Scientist: The target is antibiotic biosynthesis monooxygenase from Sphingomonadaceae.

Target sequence: MIVVTGSFRLPVENIAQARAAMERVITASREEPGCLAYSYSEDVLDPGLFIVSEMWVNGDVLAQHFQMPHMEAWKQEREAFGMTDRSVTMHAVKHSTDL

Starting antibody Fv: VH: QVQLVESGGVVVQPGGSLRLSCAASGFTIRKHYMHWVRQAPGKGLEWVSLIKKGTTITHYSDSVKGRFTISRDNSKNSLYLQMNSLRTEDTALYYCAKHPEDQDDEFDIDAWGQGTLVTVSS VL: QSVLTQPPSASGTPGQRVTISCSGSSANIRYLAVNWYQHLPGTAPKLLIYSNNKRPSGVPDRFSGSKSGTSASLAISGLQSEDEADYYCAALGRGNGRVFGGGTKLTVL

This is the structural model for those sequences.
């Protein structure tokens, strides 16, 4: 199982315009076979900071995700909205336990 | 022991509505992906819908999207399928099914109910 | 929507080895696990094989699975009369729904 964590920043004045684009990429990503979780969340203490949280069944499926049309569209849209400070990390997870 | 008991299958006319129920015992329904799977007479298994564990995120097959709604009531440990605008091709035995709680391994349905029969006919 | 193709029927005599194929595509079983279900008449389906080739507890080792590229196979060795059933391959599809093959009716002669 793969967990992806990270963050990115959008200019606060662009968030309203970017909402529809984020809804599209999130909705389409959740449809992908083997996408277990996919979310962008704004930090309540830092307007414009978005936290990325994703889960995937394996690394091959994650690699396919980056080639999807909705990801190509999002790459262009996020540049147009002024995204900065994008940092994401892939984690290979052997076991998960509910708390 | 894990049990899934479906109910609510009846004869209904085309264009009608029906709500199926699935009572779960031996596990906490919120902690699992839950599914509806159907089998039409003389046909194979067809996946219908799922609801993701711990959330209200849902997915539907193209054949039922816009007409069917899956839901979960955690306080009653129950799964539901609201079926609207029913068609004759929706005639099937409807199974409630669960996925294992653990997701770090192979993800597949490990328990099924006995099914409830829906017949859509004039 | 992804399609998994199975032969509609198969047959064998007690003690023989029977193989049931499942053909998929790069959109499904190339990168995703194949699972197999046994469906005996009048009962709920039963998980037979998961993760291409793993058996749940209680499934006899005469059932085995394999996958190569976009093709998967279920093998039944030492065929017994109680193996007469419908067999389905399955994989993840859109939204983590299940894509089932059309099913194979196995007759034990």
């Amino acid at each position: 199982m793969i967990v992806v964590t990270g963050s990115f920043r959008l200019p606060v004045e662009n968030i309203a315009q970017a909402r529809a684009a984020m809804e599209r990429v999130i909705t389409a990503s959740r449809e992908e076979p083997g996408c277990l979780a996919y979310s962008y969340s704004e930090d309540v203490l830092d307007p414009g900071l978005f936290i990325v949280s994703e889960m995937w069944v394996n690394g091959d499926v994650l690699a396919q995700h980056f080639q999807m049309p909705h990801m190509e569209a999002w790459k262009q849209e996020r540049e147009a909205f002024g995204m900065t400070d994008r940092s994401v990390t892939m984690h290979a997870v052997k076991h998960s336990t509910d708390l | 022991q894990v049990q899934l008991v479906e109910s609510g299958g009846v004869v209904v006319q085309p264009g009608g509505s029906l709500r199926l129920s699935c009572a779960a015992s031996g596990f906490t329904i919120r902690k699992h992906y839950m599914h509806w799977v159907r089998q039409a007479p003389g046909k194979g298994l067809e996946w219908v819908s799922l609801i993701k564990k711990g959330t209200t995120i849902t997915h539907y097959s193209d054949s039922v999207k816009g007409r069917f709604t899956i839901s979960r009531d955690n306080s009653k440990n129950s799964l539901y399928l609201q079926m609207n605008s029913l068609r004759t091709e929706d005639t099937a035995l409807y199974y409630c099914a669960k996925h294992p709680e653990d997701q770090d391994d192979e993800f597949d349905i490990d328990a099924w109910g006995q099914g409830t029969l829906v017949t859509v006919s004039s | 929507q992804s399609v998994l193709t199975q032969p509609p029927s198969a047959s064998g005599t007690p003690g023989q080895r029977v193989t049931i194929s499942c053909s998929g595509s790069s959109a499904n079983i190339r990168y995703l696990a194949v699972n197999w279900y046994q469906h005996l008449p009048g009962t709920a389906p039963k998980l037979l094989i998961y993760s291409n080739n793993k058996r749940p507890s209680g499934v006899p080792d005469r059932f085995s699975g394999s996958k190569s590229g976009t093709s998967a196979s279920l093998a039944i060795s030492g065929l017994q009369s109680e193996d007469e059933a419908d067999y389905y391959c399955a994989a993840l599809g859109r939204g983590n729904g299940r894509v089932f093959g059309g099913g194979t009716k196995l007759t034990v002669l």

Colleague: All the structures and outcomes here are a model's predictions, plausible but never checked by measurement.

Scientist: Numbering sequentially along the heavy chain (HC) and light chain (LC), what comes of HC glutamine 103 to serine with LC glycine 93 to leucine?

Colleague: The pair is predicted to impair binding severely. HC Gln103, in CDR-H3, only grazes the target's Met1, Leu36 and Met55, and LC Gly93, in CDR-L3, grazes its Glu31 and Pro33. The variant has no reliable placement on the target. Leucine may crowd a spot suited to glycine, but either replacement could be responsible.

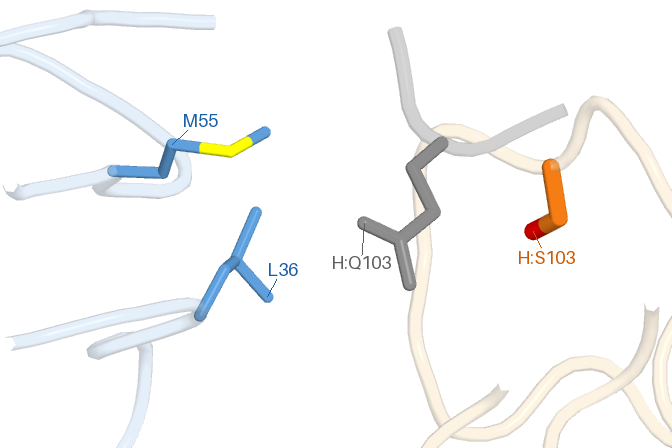
HC glutamine 103 to serine, overlaid on the earlier pose near target Leu36 and Met55, with the old side chain gray, the new one orange and target residues blue. These views use one predicted model apiece and draw its polar contacts as dashes; the text goes by what most predictions agree on, which may be fewer bonds.

Scientist: How about LC leucine 32 to methionine and LC asparagine 96 to valine?

Colleague: That variant is far less likely to bind, by the model. LC Leu32, in CDR-L1, rests against the target's Pro33 and Val61, while LC Asn96, in CDR-L3, hydrogen-bonds to the backbone of target Gly34 and Cys35. Valine's side chain cannot make such bonds, a possible cause, though no dependable pose emerges to show it.

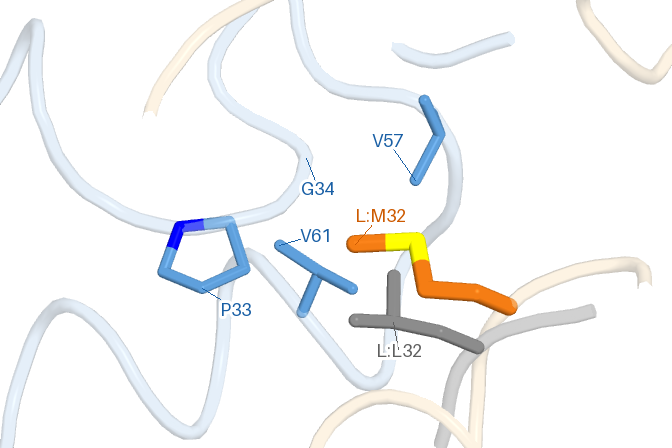
LC leucine 32 to methionine, beside target Pro33, Gly34, Val57 and Val61.

Scientist: And LC leucine 32 to valine with LC asparagine 96 to threonine?

Colleague: This is expected to hurt badly, and again the model cannot settle on a pose. Valine may be too short to reach the target's Pro33 and Val61. Threonine can hydrogen-bond, but its branched shape may fit poorly against the target's backbone. The starting design remains the best design so far.

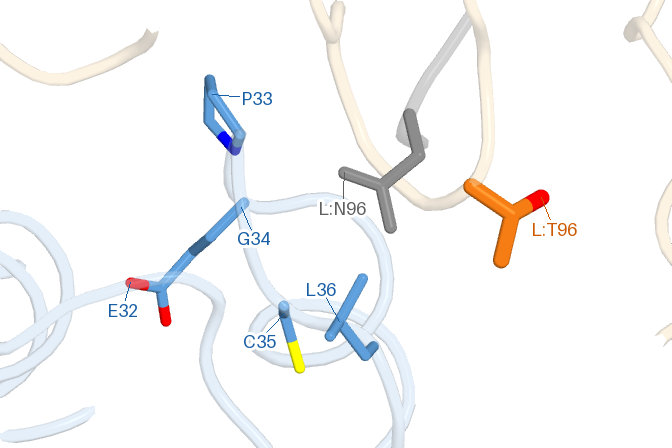
LC asparagine 96 to threonine, with the target stretch from Glu32 to Leu36.

Scientist: What happens with HC histidine 59 to glutamine plus HC aspartate 104 to isoleucine?

Colleague: The modelled interaction stays about the same, so neither is kept. HC His59, in CDR-H2, hydrogen-bonds to the target's Glu31, which glutamine only brushes. In CDR-H3, HC Asp104 has no steady contact, and isoleucine just reaches target Leu36. HC Lys53 gains a salt bridge to target Asp98, perhaps offsetting the lost bond.

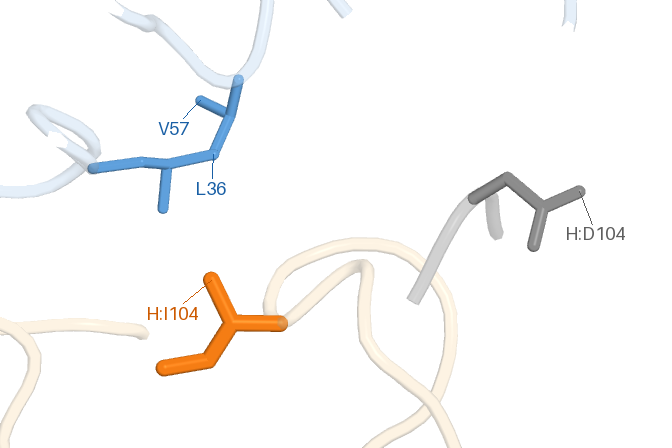
HC aspartate 104 to isoleucine near target Leu36 and Val57, with the old binder overlaid on the new pose.

Scientist: Suppose it is HC histidine 59 to tyrosine and LC glycine 93 to valine?

Colleague: Together they are computed to be highly unfavorable. No trustworthy pose remains. Tyrosine may be too long for histidine's bond to target Glu31, or valine too bulky beside target Glu31 and Pro33. Both variants with a side chain at LC 93 fare badly, which is suggestive, though each has a second replacement.

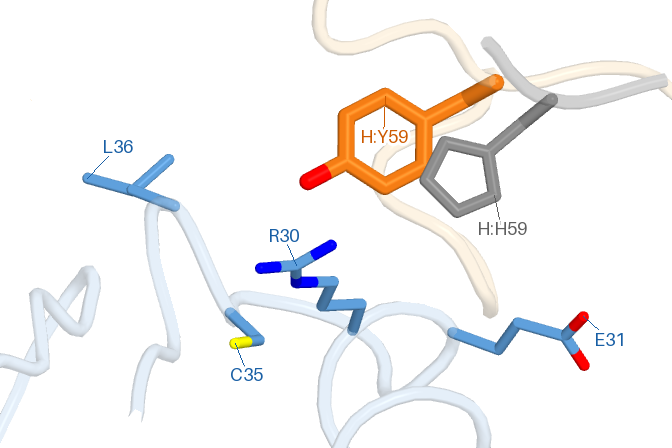
HC histidine 59 to tyrosine, near target Arg30, Glu31, Cys35 and Leu36.

Scientist: What does HC tyrosine 33 to tryptophan do alone?

Colleague: It is predicted to improve binding, and gives the best design so far. In CDR-H1, tyrosine hardly reaches the target's Leu36, whereas tryptophan lies against it. The larger ring probably covers more of that hydrophobic side chain. Elsewhere, HC Lys53 forms a salt bridge with target Asp98, and HC Glu101 presses against the same aspartate.

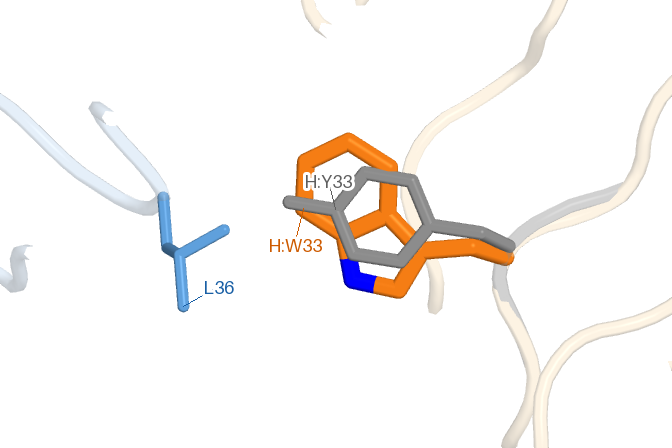
HC tyrosine 33 to tryptophan, next to target Leu36.

Scientist: From there, what about HC tryptophan 33 to isoleucine with LC tyrosine 31 to serine?

Colleague: The modelled interaction gets weaker. Isoleucine loses the contact with target Leu36. In CDR-L1, LC Tyr31 lies against the target's Asp60 and Gln64 and bonds through its backbone to target Asn58. Serine keeps that bond and adds one to Gln64, but gives up the packing. HC Ile57 gains contact with target Arg30, while HC Glu101 stops packing against target Asp98. Losing both rings probably outweighs the gains.

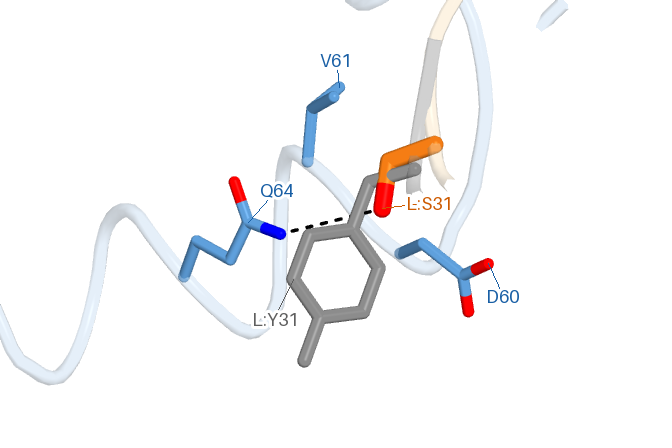
LC tyrosine 31 to serine, with target Asp60, Val61 and Gln64.

Scientist: How do LC leucine 92 to isoleucine and LC asparagine 96 to histidine fare?

Colleague: They are expected to hurt. In CDR-L3, LC Leu92 skims the target's Pro33, Gly34 and Val57, and isoleucine sits more firmly on Pro33. Histidine leans on target Leu36 but loses asparagine's bonds to the Gly34 and Cys35 backbone. HC Asp105 also meets target Val57. I infer that the added packing does not repay those hydrogen bonds.

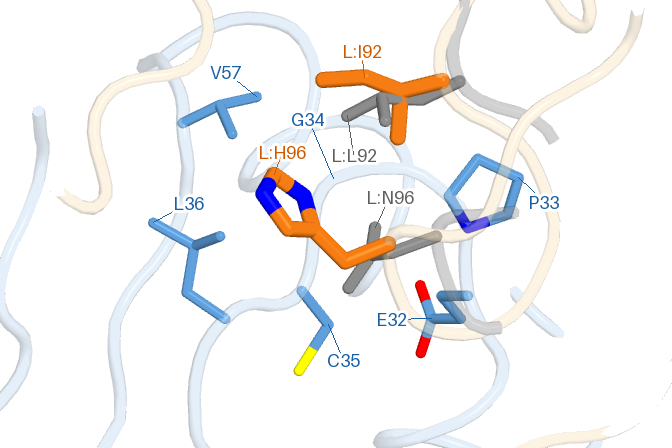
LC asparagine 96 to histidine and LC leucine 92 to isoleucine, with target Glu32 through Leu36 and Val57.

Scientist: And LC glycine 93 to serine together with LC glycine 95 to arginine?

Colleague: The design becomes much less likely to bind, by the model. Serine, like glycine, only brushes target Pro33. Arginine keeps the backbone-to-backbone bond from LC 95 to target Glu31, and adds packing and a salt bridge there. HC Asp104 gains a backbone bond to target Met1, and HC Phe107 meets target Val57. However, HC His59 loses its hold on target Arg30 and Glu31. Arginine may displace it, or CDR-L3 may need its flexible glycines; the contacts alone hardly explain so large a drop.

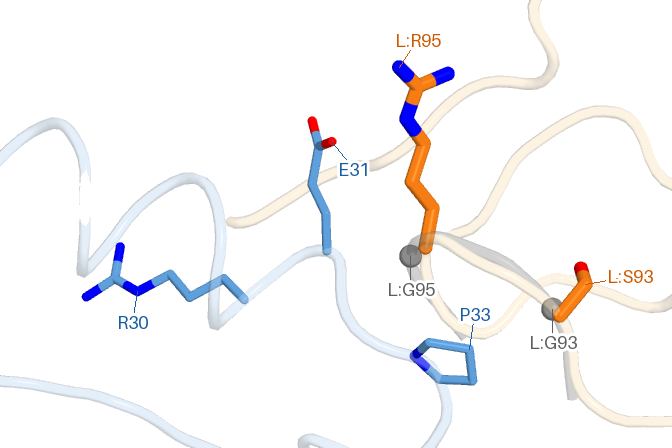
LC glycine 95 to arginine and LC glycine 93 to serine, with target Arg30, Glu31 and Pro33.

Scientist: What about HC tryptophan 33 to methionine and HC phenylalanine 107 to tryptophan?

Colleague: This combination is computed to be unfavorable. HC Trp33 and HC Phe107, in CDR-H3, both rest on the target's Leu36, and neither new residue keeps a steady contact. The packing of HC Glu101 against target Asp98 goes too. Both newcomers are hydrophobic, so shape seems to matter as well.

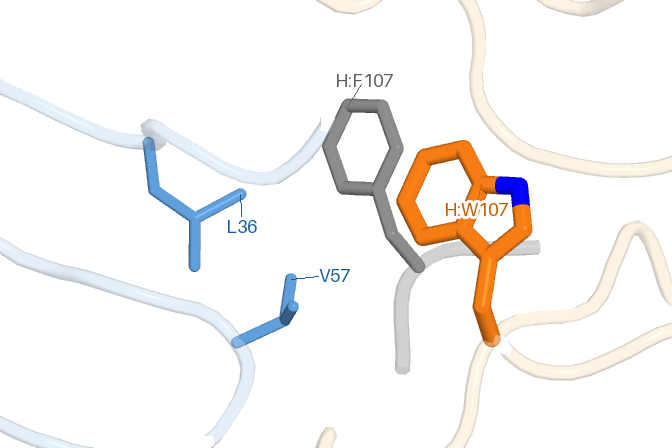
HC phenylalanine 107 to tryptophan, near target Leu36 and Val57.

Scientist: Does HC aspartate 102 to glutamate change anything?

Colleague: Predicted binding is essentially unchanged, and it is not carried forward. This CDR-H3 aspartate grazes the target's Ser96, and glutamate finds no steady partner. HC Glu101 again loses its packing with target Asp98, so that contact seems to count for little.

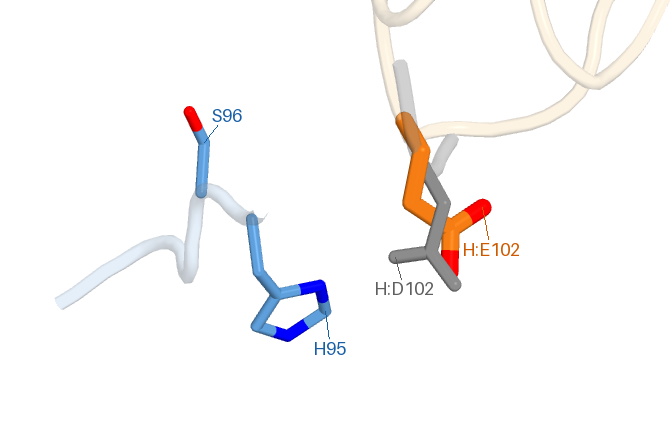
HC aspartate 102 to glutamate, near target His95 and Ser96.

Scientist: And HC isoleucine 57 to lysine?

Colleague: That replacement is predicted to impair binding. In CDR-H2, isoleucine lightly touches the target's Arg30, and lysine puts a positive charge close to that positive side chain. HC His59 also loses its packing on target Arg30 and Glu31 and its bond to Glu31. Repulsion plausibly disturbs this part of the loop.

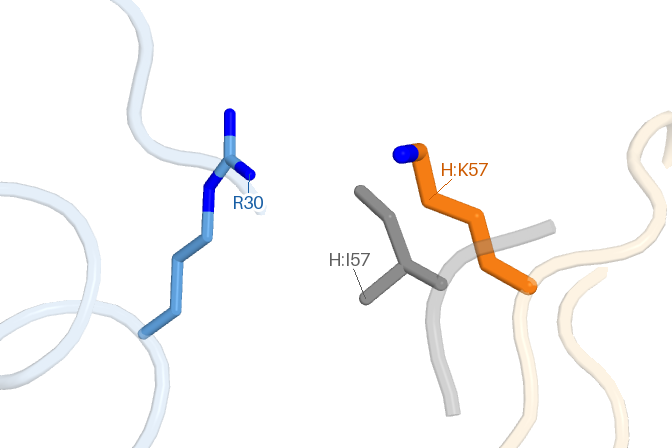
HC isoleucine 57 to lysine, beside target Arg30.

Scientist: What follows from HC lysine 52 to arginine with HC glutamate 101 to glutamine?

Colleague: The modelled interaction gets stronger, and both join HC Trp33 in the best design so far. In CDR-H2, lysine hydrogen-bonds to the backbone of target Leu36; arginine's broad guanidinium group reaches the backbone of Arg30 and Cys35 as well. In CDR-H3, HC Glu101 holds a negative charge near target Asp98, whereas neutral glutamine keeps the packing and hydrogen-bonds to it. HC Ile57 also settles against target Arg30. Either replacement could supply the gain.

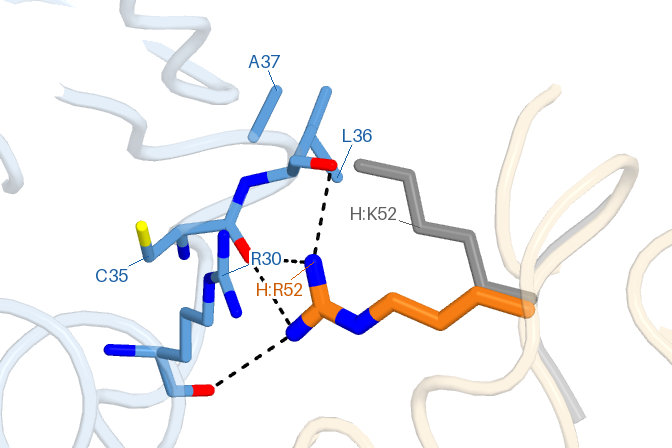
HC lysine 52 to arginine, with target Arg30, Cys35, Leu36 and Ala37.

Scientist: Then HC aspartate 102 to tryptophan and LC asparagine 96 to serine?

Colleague: These are expected to help, and this becomes the best design so far. Aspartate only skims the target's His95 and Ser96, while tryptophan lies on its Leu36. Serine preserves the bonds to the target's Gly34 and Cys35 backbone. HC Gln103 gains bonds to target His95 and the backbone of target Ser96, and HC Asp104 trades its bond to His95 for one to the target's Met1 backbone. Covering Leu36 may contribute, but the trial cannot separate the replacements.

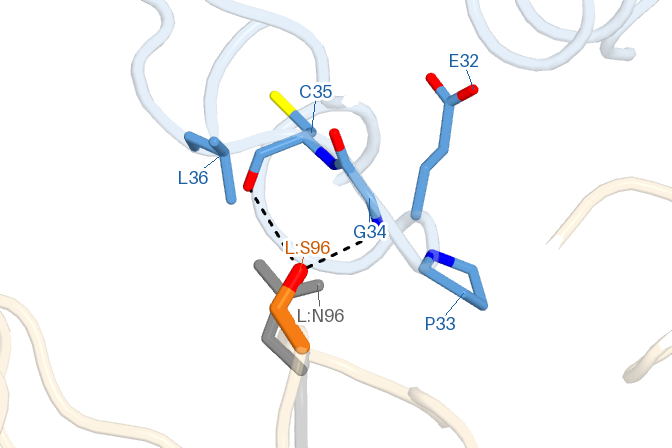
LC asparagine 96 to serine, alongside target Glu32 through Leu36.

Scientist: How about HC glutamine 101 to isoleucine with LC tyrosine 31 to asparagine?

Colleague: The result is computed to be unfavorable. HC Gln101 by now only grazes target Asp98, and isoleucine packs against target Leu36. Asparagine, like serine earlier, keeps the backbone bond to target Asn58 and bonds to Gln64, but loses the ring's packing on Asp60 and Gln64. HC Trp102 gains contact with target Met1 and Val57, while HC Gln103 lets go of target His95 and Ser96. Either loss could explain the decline.

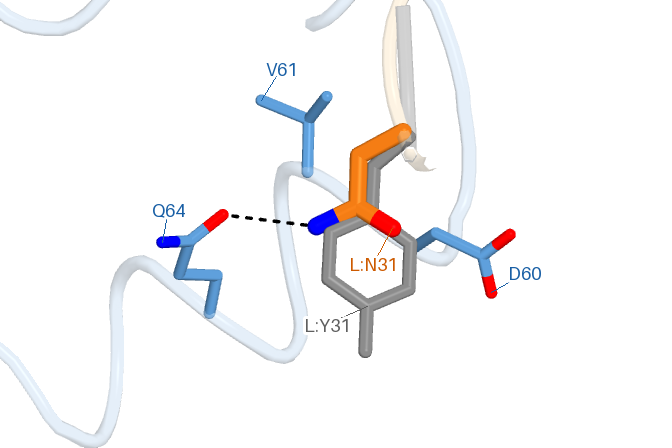
LC tyrosine 31 to asparagine, with target Asp60, Val61 and Gln64.

Scientist: Which design is best overall?

Colleague: The one with HC Trp33, Arg52, Gln101 and Trp102, and LC Ser96. It is far more likely to bind than the start, by the model, and its interface is predicted with confidence.

Final sequence: VH: QVQLVESGGVVVQPGGSLRLSCAASGFTIRKHWMHWVRQAPGKGLEWVSLIRKGTTITHYSDSVKGRFTISRDNSKNSLYLQMNSLRTEDTALYYCAKHPQWQDDEFDIDAWGQGTLVTVSS VL: QSVLTQPPSASGTPGQRVTISCSGSSANIRYLAVNWYQHLPGTAPKLLIYSNNKRPSGVPDRFSGSKSGTSASLAISGLQSEDEADYYCAALGRGSGRVFGGGTKLTVL

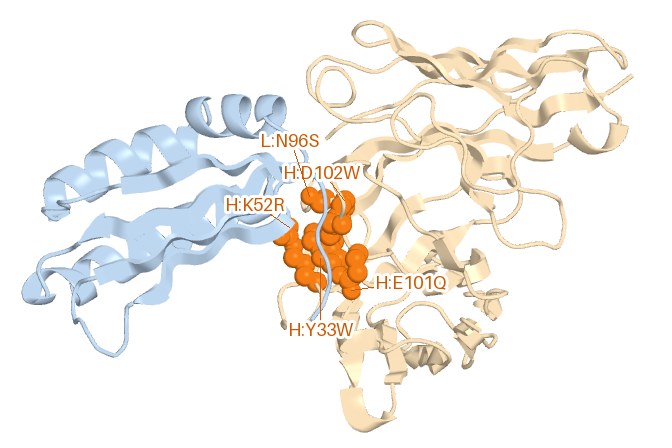
The whole final complex, with the target pale blue, the binder pale orange and side chains that differ from the start as orange spheres.

Scientist: So what does this target want from a binder?

Colleague: The predictions favor covering the target's Leu36 with large aromatic rings, at HC 33 and probably HC 102. They favor hydrogen bonds to its backbone between Arg30 and Leu36, from arginine at HC 52 and a compact polar residue, serine or asparagine, at LC 96. Target Glu31 is held by HC His59, a salt bridge from LC Arg94 and the backbone of LC Gly95. LC Tyr31 supplies a ring against target Asp60 and Gln64, LC Leu32 a hydrophobic contact with target Pro33 and Val61, and HC Gln103 polar bonds to target His95 and Ser96.

They disfavor positive charge at HC 57, beside target Arg30. Less certainly, since these come from paired replacements, they argue against negative charge at HC 101 near target Asp98, replacing the glycines at LC 93 and 95, branched or bulky residues at LC 96, and trading the rings at HC 33 and LC 31 for smaller side chains.